Side-chain changes in a nanobody against an Arthrobacter serine/threonine protein phosphatase

Target phosphatase, possibly a single domain: MVTPLPAQNTFDHLRSSDGEHVGYINLTQDGRFVPFDLLHRQRAEPMDLDEAENLLDELGLRMFTEDWWLIRDGQQEKVLICEIRRDSISVARAMPGTIAKSVDLTETIDLPLPTDRLVQTGQSA

Starting nanobody, numbered sequentially along the chain: QVQLVESGGALVQPGGSLRLSCAASGFTFDIIFARWYRQAPGKEREWVAGMYDLINLISYEDSVKGRFTISRDDARNTVYLQMNSLKPEDTAVYYCNVYAGRSYWGQGTQVTVSS

Co-folded model of the target and the binder:
């Protein structure tokens, strides 16, 4: 299920509007393009360049506004994305009674990328 | 700050030749690949040629194979399209497209093939 980014001919994609890194594009041997998001997940089958760029420009915005859940000990915990690095992601969980009230610490959890421990929309279809 | 400037478009007779140039400046990322597109009046823009150095691929739309040649001068940051044996159906505005972290497009240069 979880596969790494292709090792060759994969390059950063920067969003056209502001130059922010929003994903990766793999150039296939037949000159087509495969979009991958910042979590290294393949988002579509091979396509034309403009389609891959538009897809990532749009998806990149959604990653920061969507709900994420961390799978831990067979349960899902709602988490906030704190930082996305090339090969890892840091998330913070909401702790009962301390969310937004604690100025000292939000516990962060680092995950390597790609990961199947981080899901969207929880258990609903 | 980033600019792509096409030049070389002209009016030529059928059977003639033109070389289009696309000069790139202001880029902070390396140009990963370069492509040429064209758009004839009343038609959608279409891909013409692509140069993908990382995979050792140069490819052309079928109707221009053997007549058009894409090339690149890294020292001058310039992409070329050599067009030979021009036909009236090659009449279009030609656009340079480069990928350097994202797509960049030129403003286009007009090629008209008419007797």
């Amino acid at each position: 299920m979880v596969t790494p980014l292709p090792a060759q001919n994969t390059f950063d994609h920067l969003r056209s509007s502001d130059g922010e890194h929003v994903g990766y594009i793999n150039l296939t041997q037949d000159g087509r393009f495969v979009p991958f998001d910042l979590l290294h997940r393949q988002r579509a089958e091979p396509m034309d360049l403009d389609e891959a760029e538009n897809l990532l420009d749009e998806l990149g915005l959604r990653m920061f506004t969507e709900d994420w859940w961390l799978i831990r000990d067979g349960q899902q915990e709602k988490v906030l994305i704190c930082e996305i690095r090339r090969d890892s992601i840091s998330v913070a969980r909401a702790m009962p009674g301390t969310i937004a009230k604690s100025v000292d610490l939000t516990e962060t959890i680092d995950l390597p990328l790609p990961t199947d421990r981080l899901v969207q929309t929880g258990q609903s279809a | 700050q980033v600019q792509l400037v096409e030049s070389g478009g002209a009016l030529v007779q059928p059977g003639g030749s033109l070389r289009l140039s696309c000069a790139a400046s202001g880029f902070t990322f390396d140009i990963i690949f370069a492509r040429w597109y064209r758009q004839a009046p009343g038609k959608e823009r279409e891909w013409v040629a692509g140069m993908y150095d990382l995979i050792n691929l140069i490819s052309y739309e079928d109707s221009v194979k053997g007549r058009f040649t894409i090339s690149r001068d890294d020292a001058r940051n310039t992409v070329y399209l050599q067009m030979n044996s021009l036909k009236p159906e090659d009449t279009a505005v030609y656009y340079c497209n480069v990928y350097a972290g994202r797509s960049y497009w030129g403003q286009g240069t007009q090629v008209t093939v008419s007797s």

All structures and outcomes here are computed predictions, and none has been tested by experiment.

1. What R35L did was reduce predicted binding. The binder's Arg35, in CDR1, had only grazed target Phe33 and Leu49, and leucine made no lasting contact. Such marginal contacts hardly explain the loss. The starting design remained the running best.

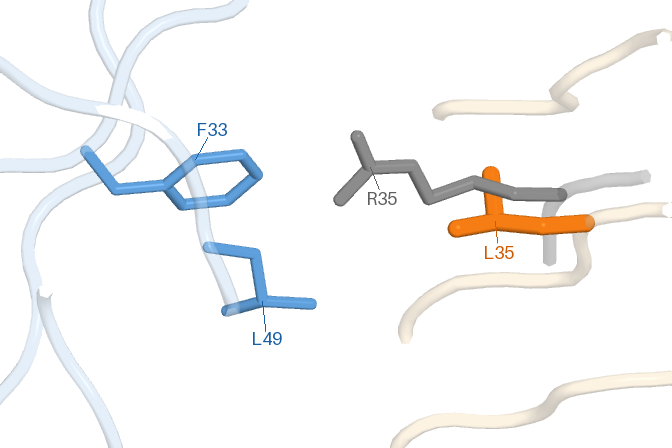
R35L beside target Phe33 and Leu49, with the old side chain gray, the new one orange and target residues blue. These views use one predicted model apiece and draw its polar contacts as dashes; only those that persist from model to model count as bonds in the text.

2. In the F33Y+G101Q+R102Y candidate, predicted recognition of the target was far poorer than in the running best. Binder Phe33 had rested against target Phe33 and Leu49. In CDR3, the Gly101 backbone had hydrogen-bonded to target His13 and Leu14, and Arg102 had touched target Ser16. The candidate could not be placed reliably, and no single change could be blamed.

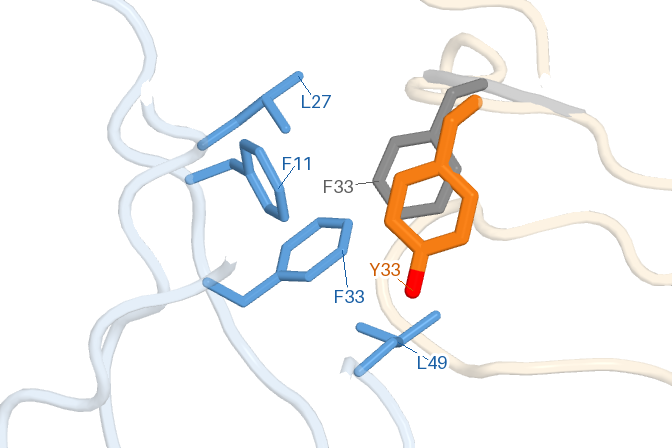
F33Y overlaid on the earlier pose, with target Phe11, Leu27, Phe33 and Leu49.

3. Applied to this binder, L57K was predicted to be roughly neutral for binding. Leu57 in CDR2 had skimmed the target's Gln29 to Gly31 stretch. Lysine hydrogen-bonded to the Gln29 backbone, and binder Leu54 settled against target Asn9. These contacts brought no clear advantage, and the change was not kept.

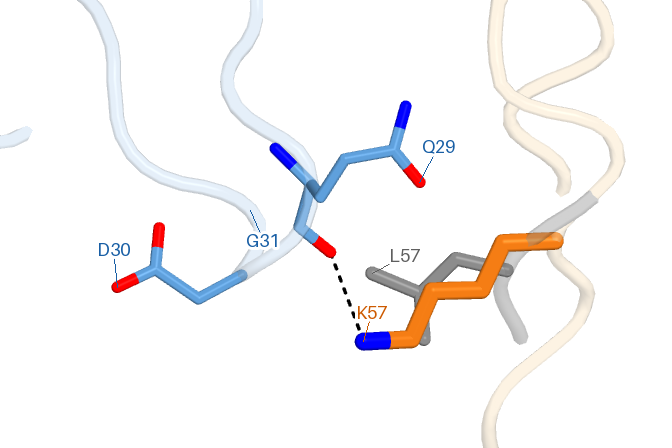
L57K with target Gln29, Asp30 and Gly31.

4. With G101I in place, the modelled binder appeared to underperform the running best by a wide margin. Glycine had offered its backbone to target His13 and Leu14, whereas isoleucine gave no dependable pose. A side chain that branches right beside the backbone may have hindered that close pairing.

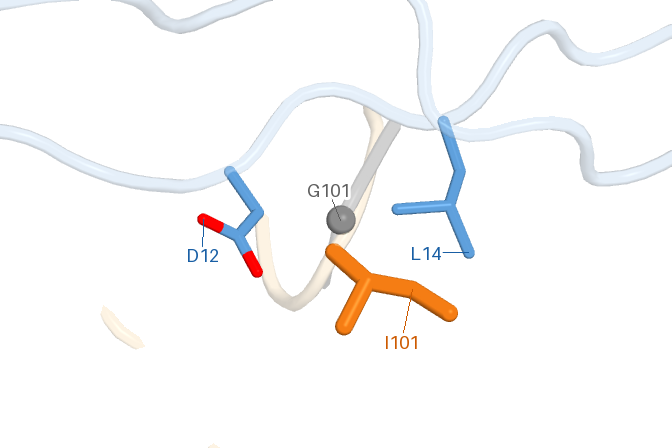
G101I with target Asp12 and Leu14.

5. In simulations of the complex, the I32L+L54I candidate was predicted to bind more favorably, and it became the running best. Binder residue 32, in CDR1, lay against target Phe11 both before and after. In CDR2, Leu54 had only brushed target Asn9, while Ile54 packed against Asn9, Phe11 and Leu27. Better coverage of this largely hydrophobic patch plausibly helped, although neither change was tested alone.

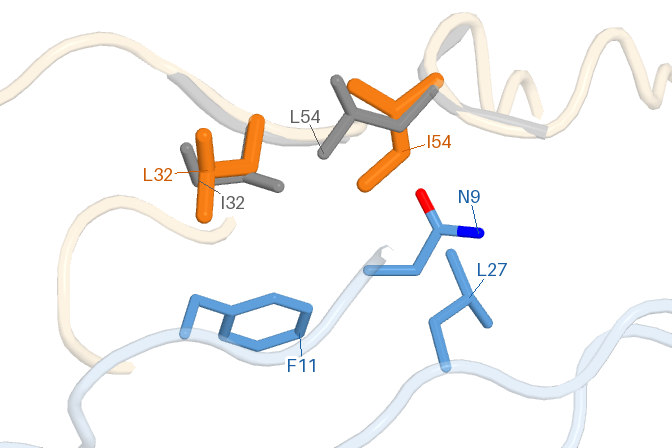
I32L+L54I with target Asn9, Phe11 and Leu27.

6. What I55V+Y99R+S103L did was sharply reduce predicted binding. Ile55 in CDR2 had contacted target Leu27 and Gln29. In CDR3, Tyr99 had hydrogen-bonded to target His13 and the Asp12 backbone while lying against Leu49 and Glu53, and Ser103 had hydrogen-bonded to that same glutamate. No trustworthy pose emerged, perhaps because both packing and polar contacts were disturbed.

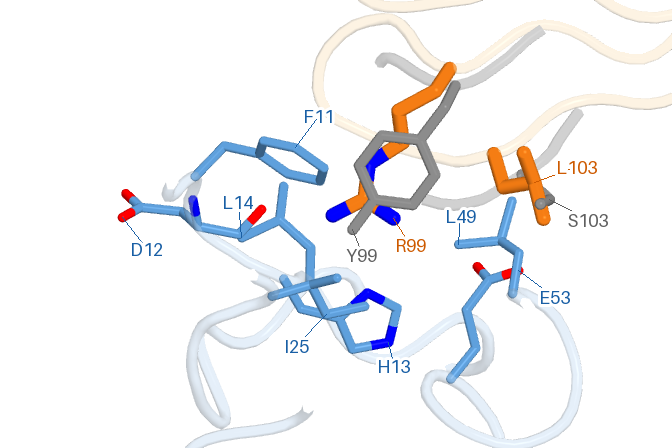
Y99R+S103L overlaid on the earlier pose, with target residues including His13, Leu49 and Glu53.

7. In the I55L+L57Y+R102S candidate, computed recognition was much poorer than in the running best. Binder Ile55 had leaned on target Leu27 and Gln29, Leu57 on target Asp30, and Arg102 on target Ser16. The new complex was too uncertain to reveal which change mattered.

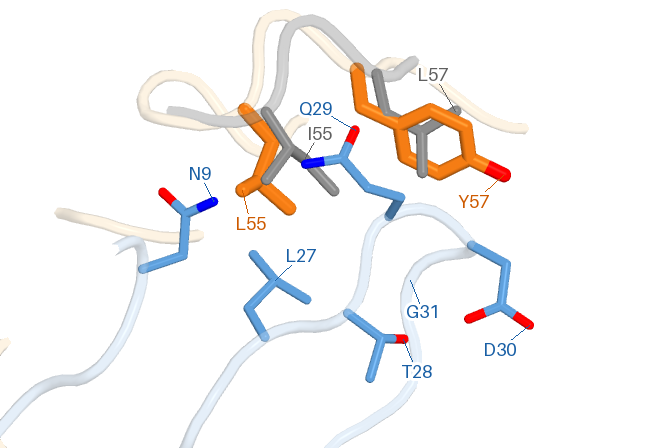
I55L+L57Y overlaid on the earlier pose, with target Asn9 and Leu27 through Gly31.

8. I54V+Y99N+R102Q was predicted to be strongly detrimental to binding. Every replacement shortened a contacting binder side chain. Valine may have covered target Phe11 and Leu27 less well, and asparagine had no ring to lay against target Leu49, but no reliable pose supported either explanation.

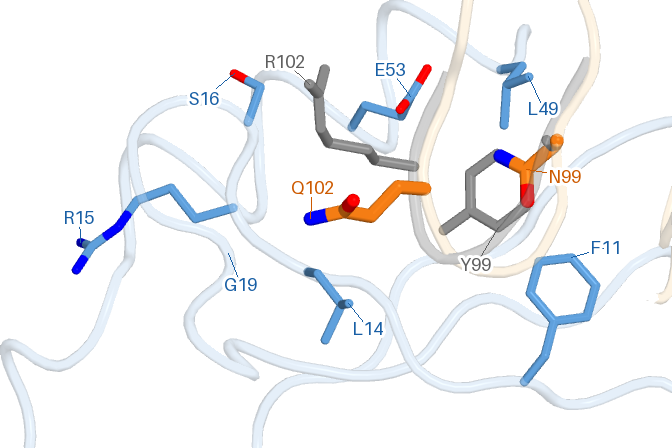
Y99N+R102Q overlaid on the earlier pose, with target residues including Ser16, Leu49 and Glu53.

9. With G101Y in place, the binder was predicted to outbind the running best, and the change was carried forward. Tyrosine preserved the backbone hydrogen bonds to target His13 and Leu14 and added packing against Phe11, Asp12 and Leu14. Binder Arg102 exchanged its contact with target Ser16 for Leu14 and the Arg15 backbone. The position therefore had room for bulk, and isoleucine's difficulty was probably one of shape.

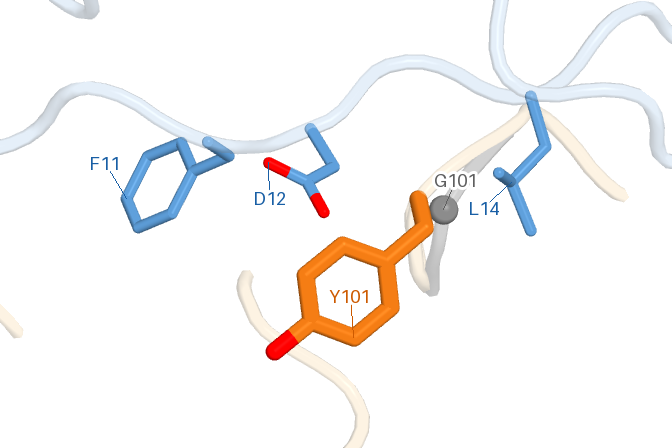
G101Y with target Phe11, Asp12 and Leu14.

10. In simulations, the F33V+Y52I candidate was predicted to bind less favorably than the running best. Binder Val33 still met target Phe33 and Leu49 but no longer reached Leu27, while Ile52 in CDR2 kept target Leu27 and added Phe33. Binder Leu57 left target Asp30. New polar bonds from binder Arg35 and Tyr37 to target Asp50 did not compensate, suggesting that at least one of the removed rings was valuable.

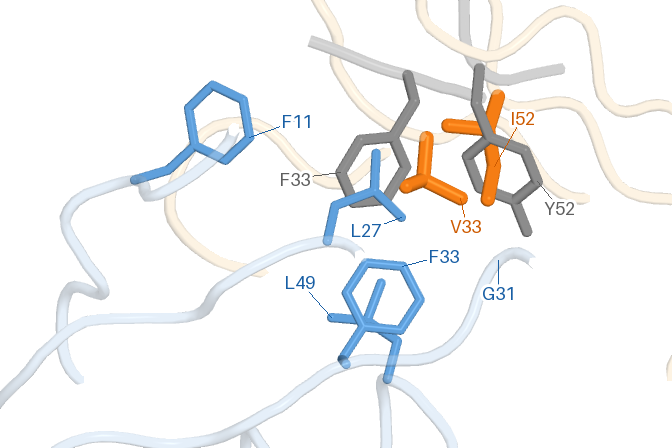
F33V+Y52I with target residues including Leu27, Phe33 and Leu49.

11. What Y99I did was greatly weaken predicted binding. Binder Tyr99 had hydrogen-bonded to target His13 and packed against Leu49 and Glu53, and without it no credible pose was found. This isolated change showed that the position mattered, presumably through the ring's reach, its hydroxyl, or both.

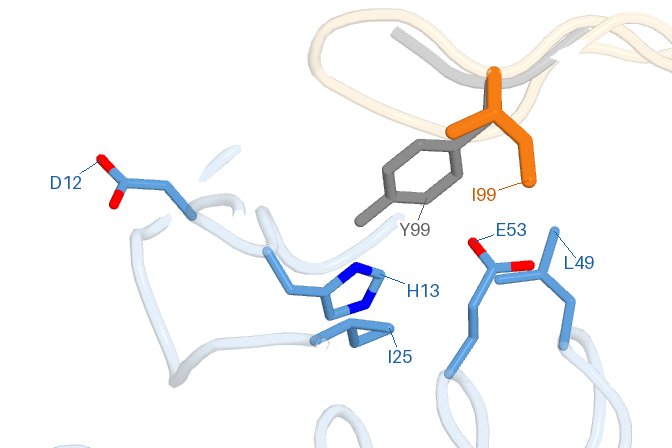
Y99I overlaid on the earlier pose, with target residues including His13, Leu49 and Glu53.

12. In the I55H+L57P+S103T candidate, modelled recognition fell far below that of the running best. Binder Ile55 and Leu57 had covered target Leu27, Gln29 and Asp30, and Ser103 had bonded to target Glu53. Proline might have distorted CDR2, but the candidate's placement was too doubtful to establish a cause.

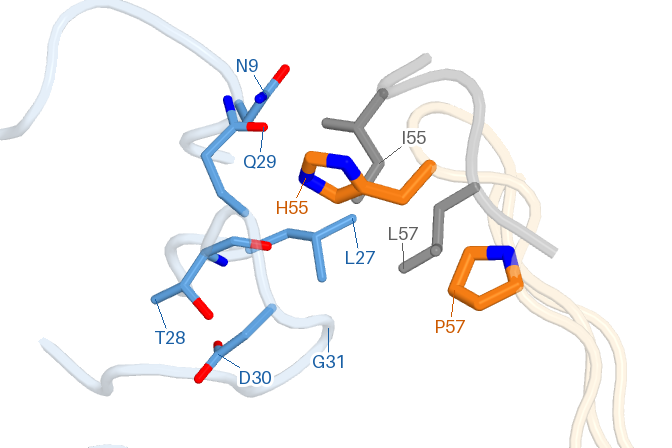
I55H+L57P with target Asn9 and Leu27 through Gly31.

13. Applied to this binder, R35F+I54L+Y99R was predicted to be highly detrimental to binding. Binder Arg35 had rested on target Leu49, and Ile54 on target Phe11. No convincing complex formed. Losing binder Tyr99 could have been enough, as candidate 11 suggested, though the other changes may have contributed.

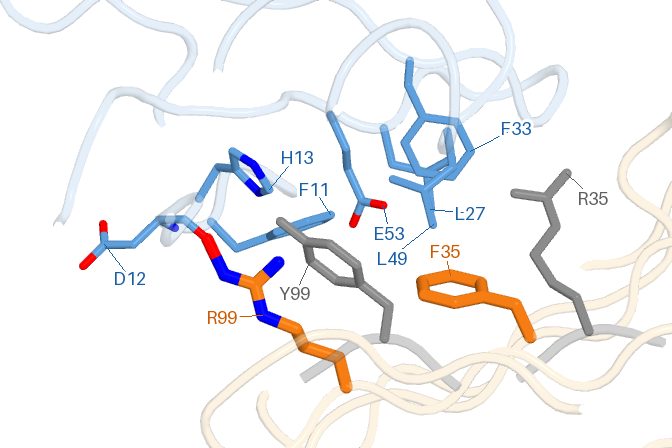
R35F+Y99R with target residues including His13, Phe33, Leu49 and Glu53.

14. With F29S+L57H+N97K in place, the modelled binder appeared to outbind the running best, and replaced it. Asn97 in CDR3 had scarcely reached target Leu49, whereas Lys97 formed salt bridges with target Asp50 and Glu53. Binder Arg35 also gained bridges to target Asp48 and Asp50. His57 kept target Asp30 and added Gly31, while Ser29 in CDR1 gave up a faint contact with target Leu14. Matching the acidic patch with positive charge probably outweighed losses such as binder Tyr101's backbone bond to target His13, but N97K was never tested alone.

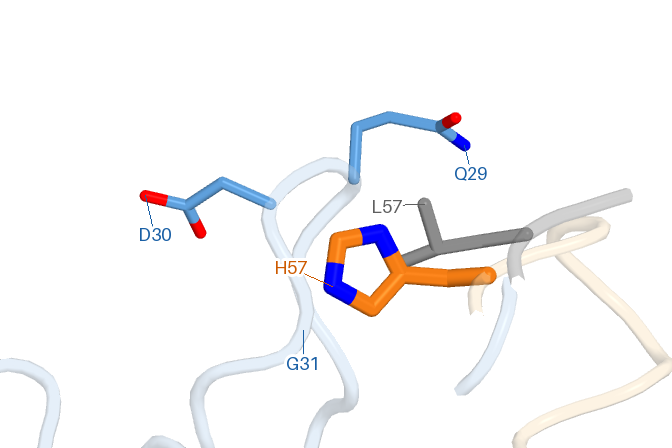
L57H with target Gln29, Asp30 and Gly31.

15. In simulations, the R35T+Y101R+R102I candidate was predicted to bind far less favorably than the running best. Binder Thr35 lost the salt bridges to target Asp48 and Asp50, and Ile102 lost the hydrogen bonds to the target backbone at Arg15 and Ser16. Arg101 gained a salt bridge with target Asp12 but left Phe11. The new charge pair apparently could not repay these losses.

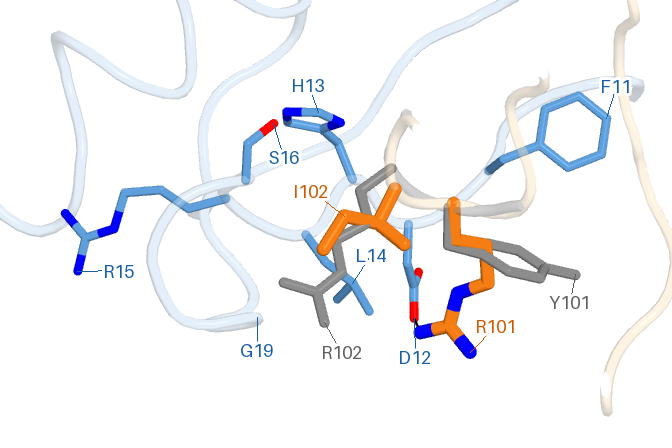
Y101R+R102I with target Phe11 through Ser16 and Gly19.

16. What L32I+Y101W did was lower predicted binding. Binder residue 32 still touched target Phe11. Trp101 retained target Asp12 and Leu14, including the backbone bond, but lost Phe11. Binder Phe33 also parted from target Phe11 and Leu27, and Arg35 lost its bridge to target Asp50. The larger ring may have fitted less well, though the reversion at 32 could also have mattered.

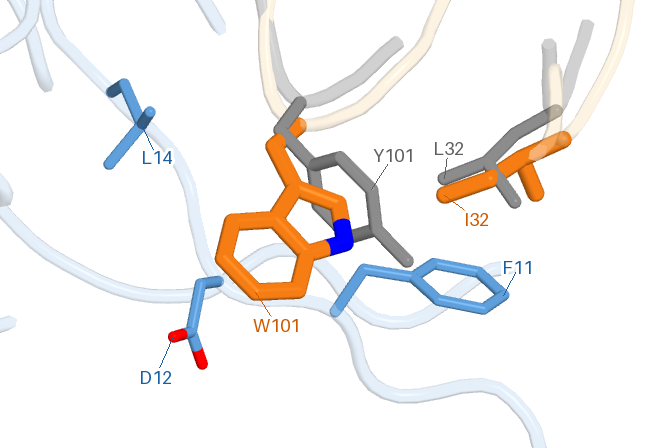
L32I+Y101W with target Phe11, Asp12 and Leu14.

17. In the Y52N candidate, predicted recognition was far poorer than in the running best. Binder Tyr52 had lain against target Phe33, and asparagine met Leu27 instead. The nanobody shifted on the target, and its Ile54 lost target Asn9. A small polar side chain seemed unable to brace the binder against this hydrophobic surface.

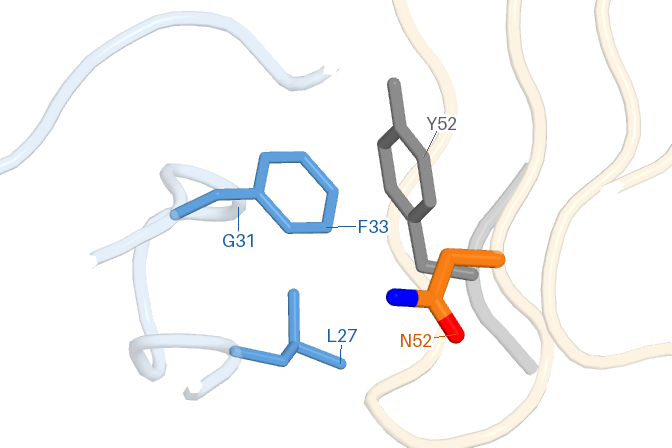
Y52N with target Leu27, Gly31 and Phe33.

18. Y52K+Y99S+Y101V was predicted to be severely detrimental to binding. It removed the binder rings that had covered target Phe33 (Tyr52), His13 and Leu49 (Tyr99), and Phe11 and Leu14 (Tyr101). No reliable pose remained, in keeping with the earlier losses from the single changes Y52N, Y99I and G101I.

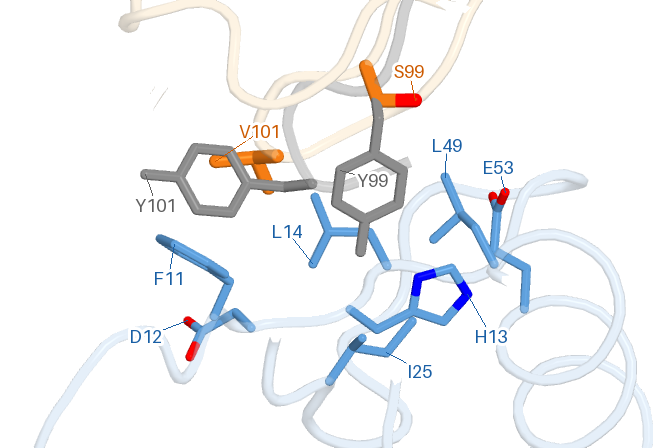
Y99S+Y101V overlaid on the earlier pose, with target residues including Phe11, His13, Leu14 and Leu49.

The best design overall was candidate 14, predicted to bind far better than the start and with a confidently modelled interface. It carried F29S+I32L+L54I+L57H+N97K+G101Y.

Final sequence: QVQLVESGGALVQPGGSLRLSCAASGFTSDILFARWYRQAPGKEREWVAGMYDIINHISYEDSVKGRFTISRDDARNTVYLQMNSLKPEDTAVYYCKVYAYRSYWGQGTQVTVSS

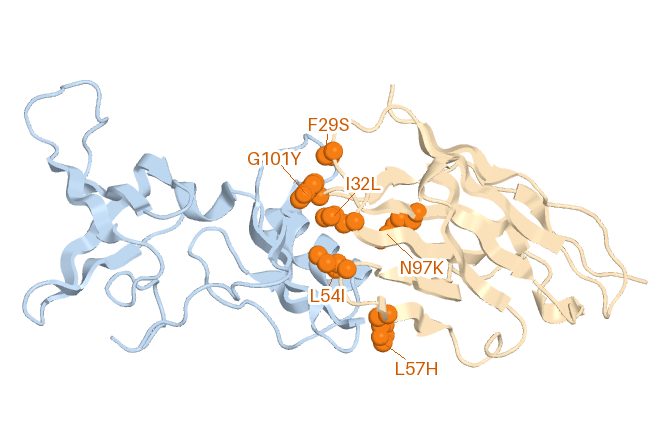
The final complex, with the target pale blue, the binder pale orange and side chains that differ from the start as orange spheres.

Over the target's hydrophobic surface of Phe11, Leu27, Phe33 and Leu49, the predictions favored aromatic rings at binder positions 33 and 52, supported by aliphatic Leu32, Ile54 and Ile55. In CDR3 they favored tyrosine at 99, spanning target His13, Leu49 and Glu53, and tyrosine at 101, covering target Phe11 while pairing backbones with Leu14. Binder Arg102 continued the hydrogen bonding along target Arg15 and Ser16.

Opposite the target's acidic Asp48, Asp50 and Glu53, the favored binder had positive charges at 35 and 97, with hydrogen bonds from framework Tyr37 and from Ser103. Positions 29 and 57 appeared more tolerant.

The predictions disfavored replacing binder Tyr99 or Arg35, placing a small polar residue at 52, or branching next to the backbone at 101. Preferences seen only in combined changes, including those at 33, 55, 97, 102 and 103, were less certain.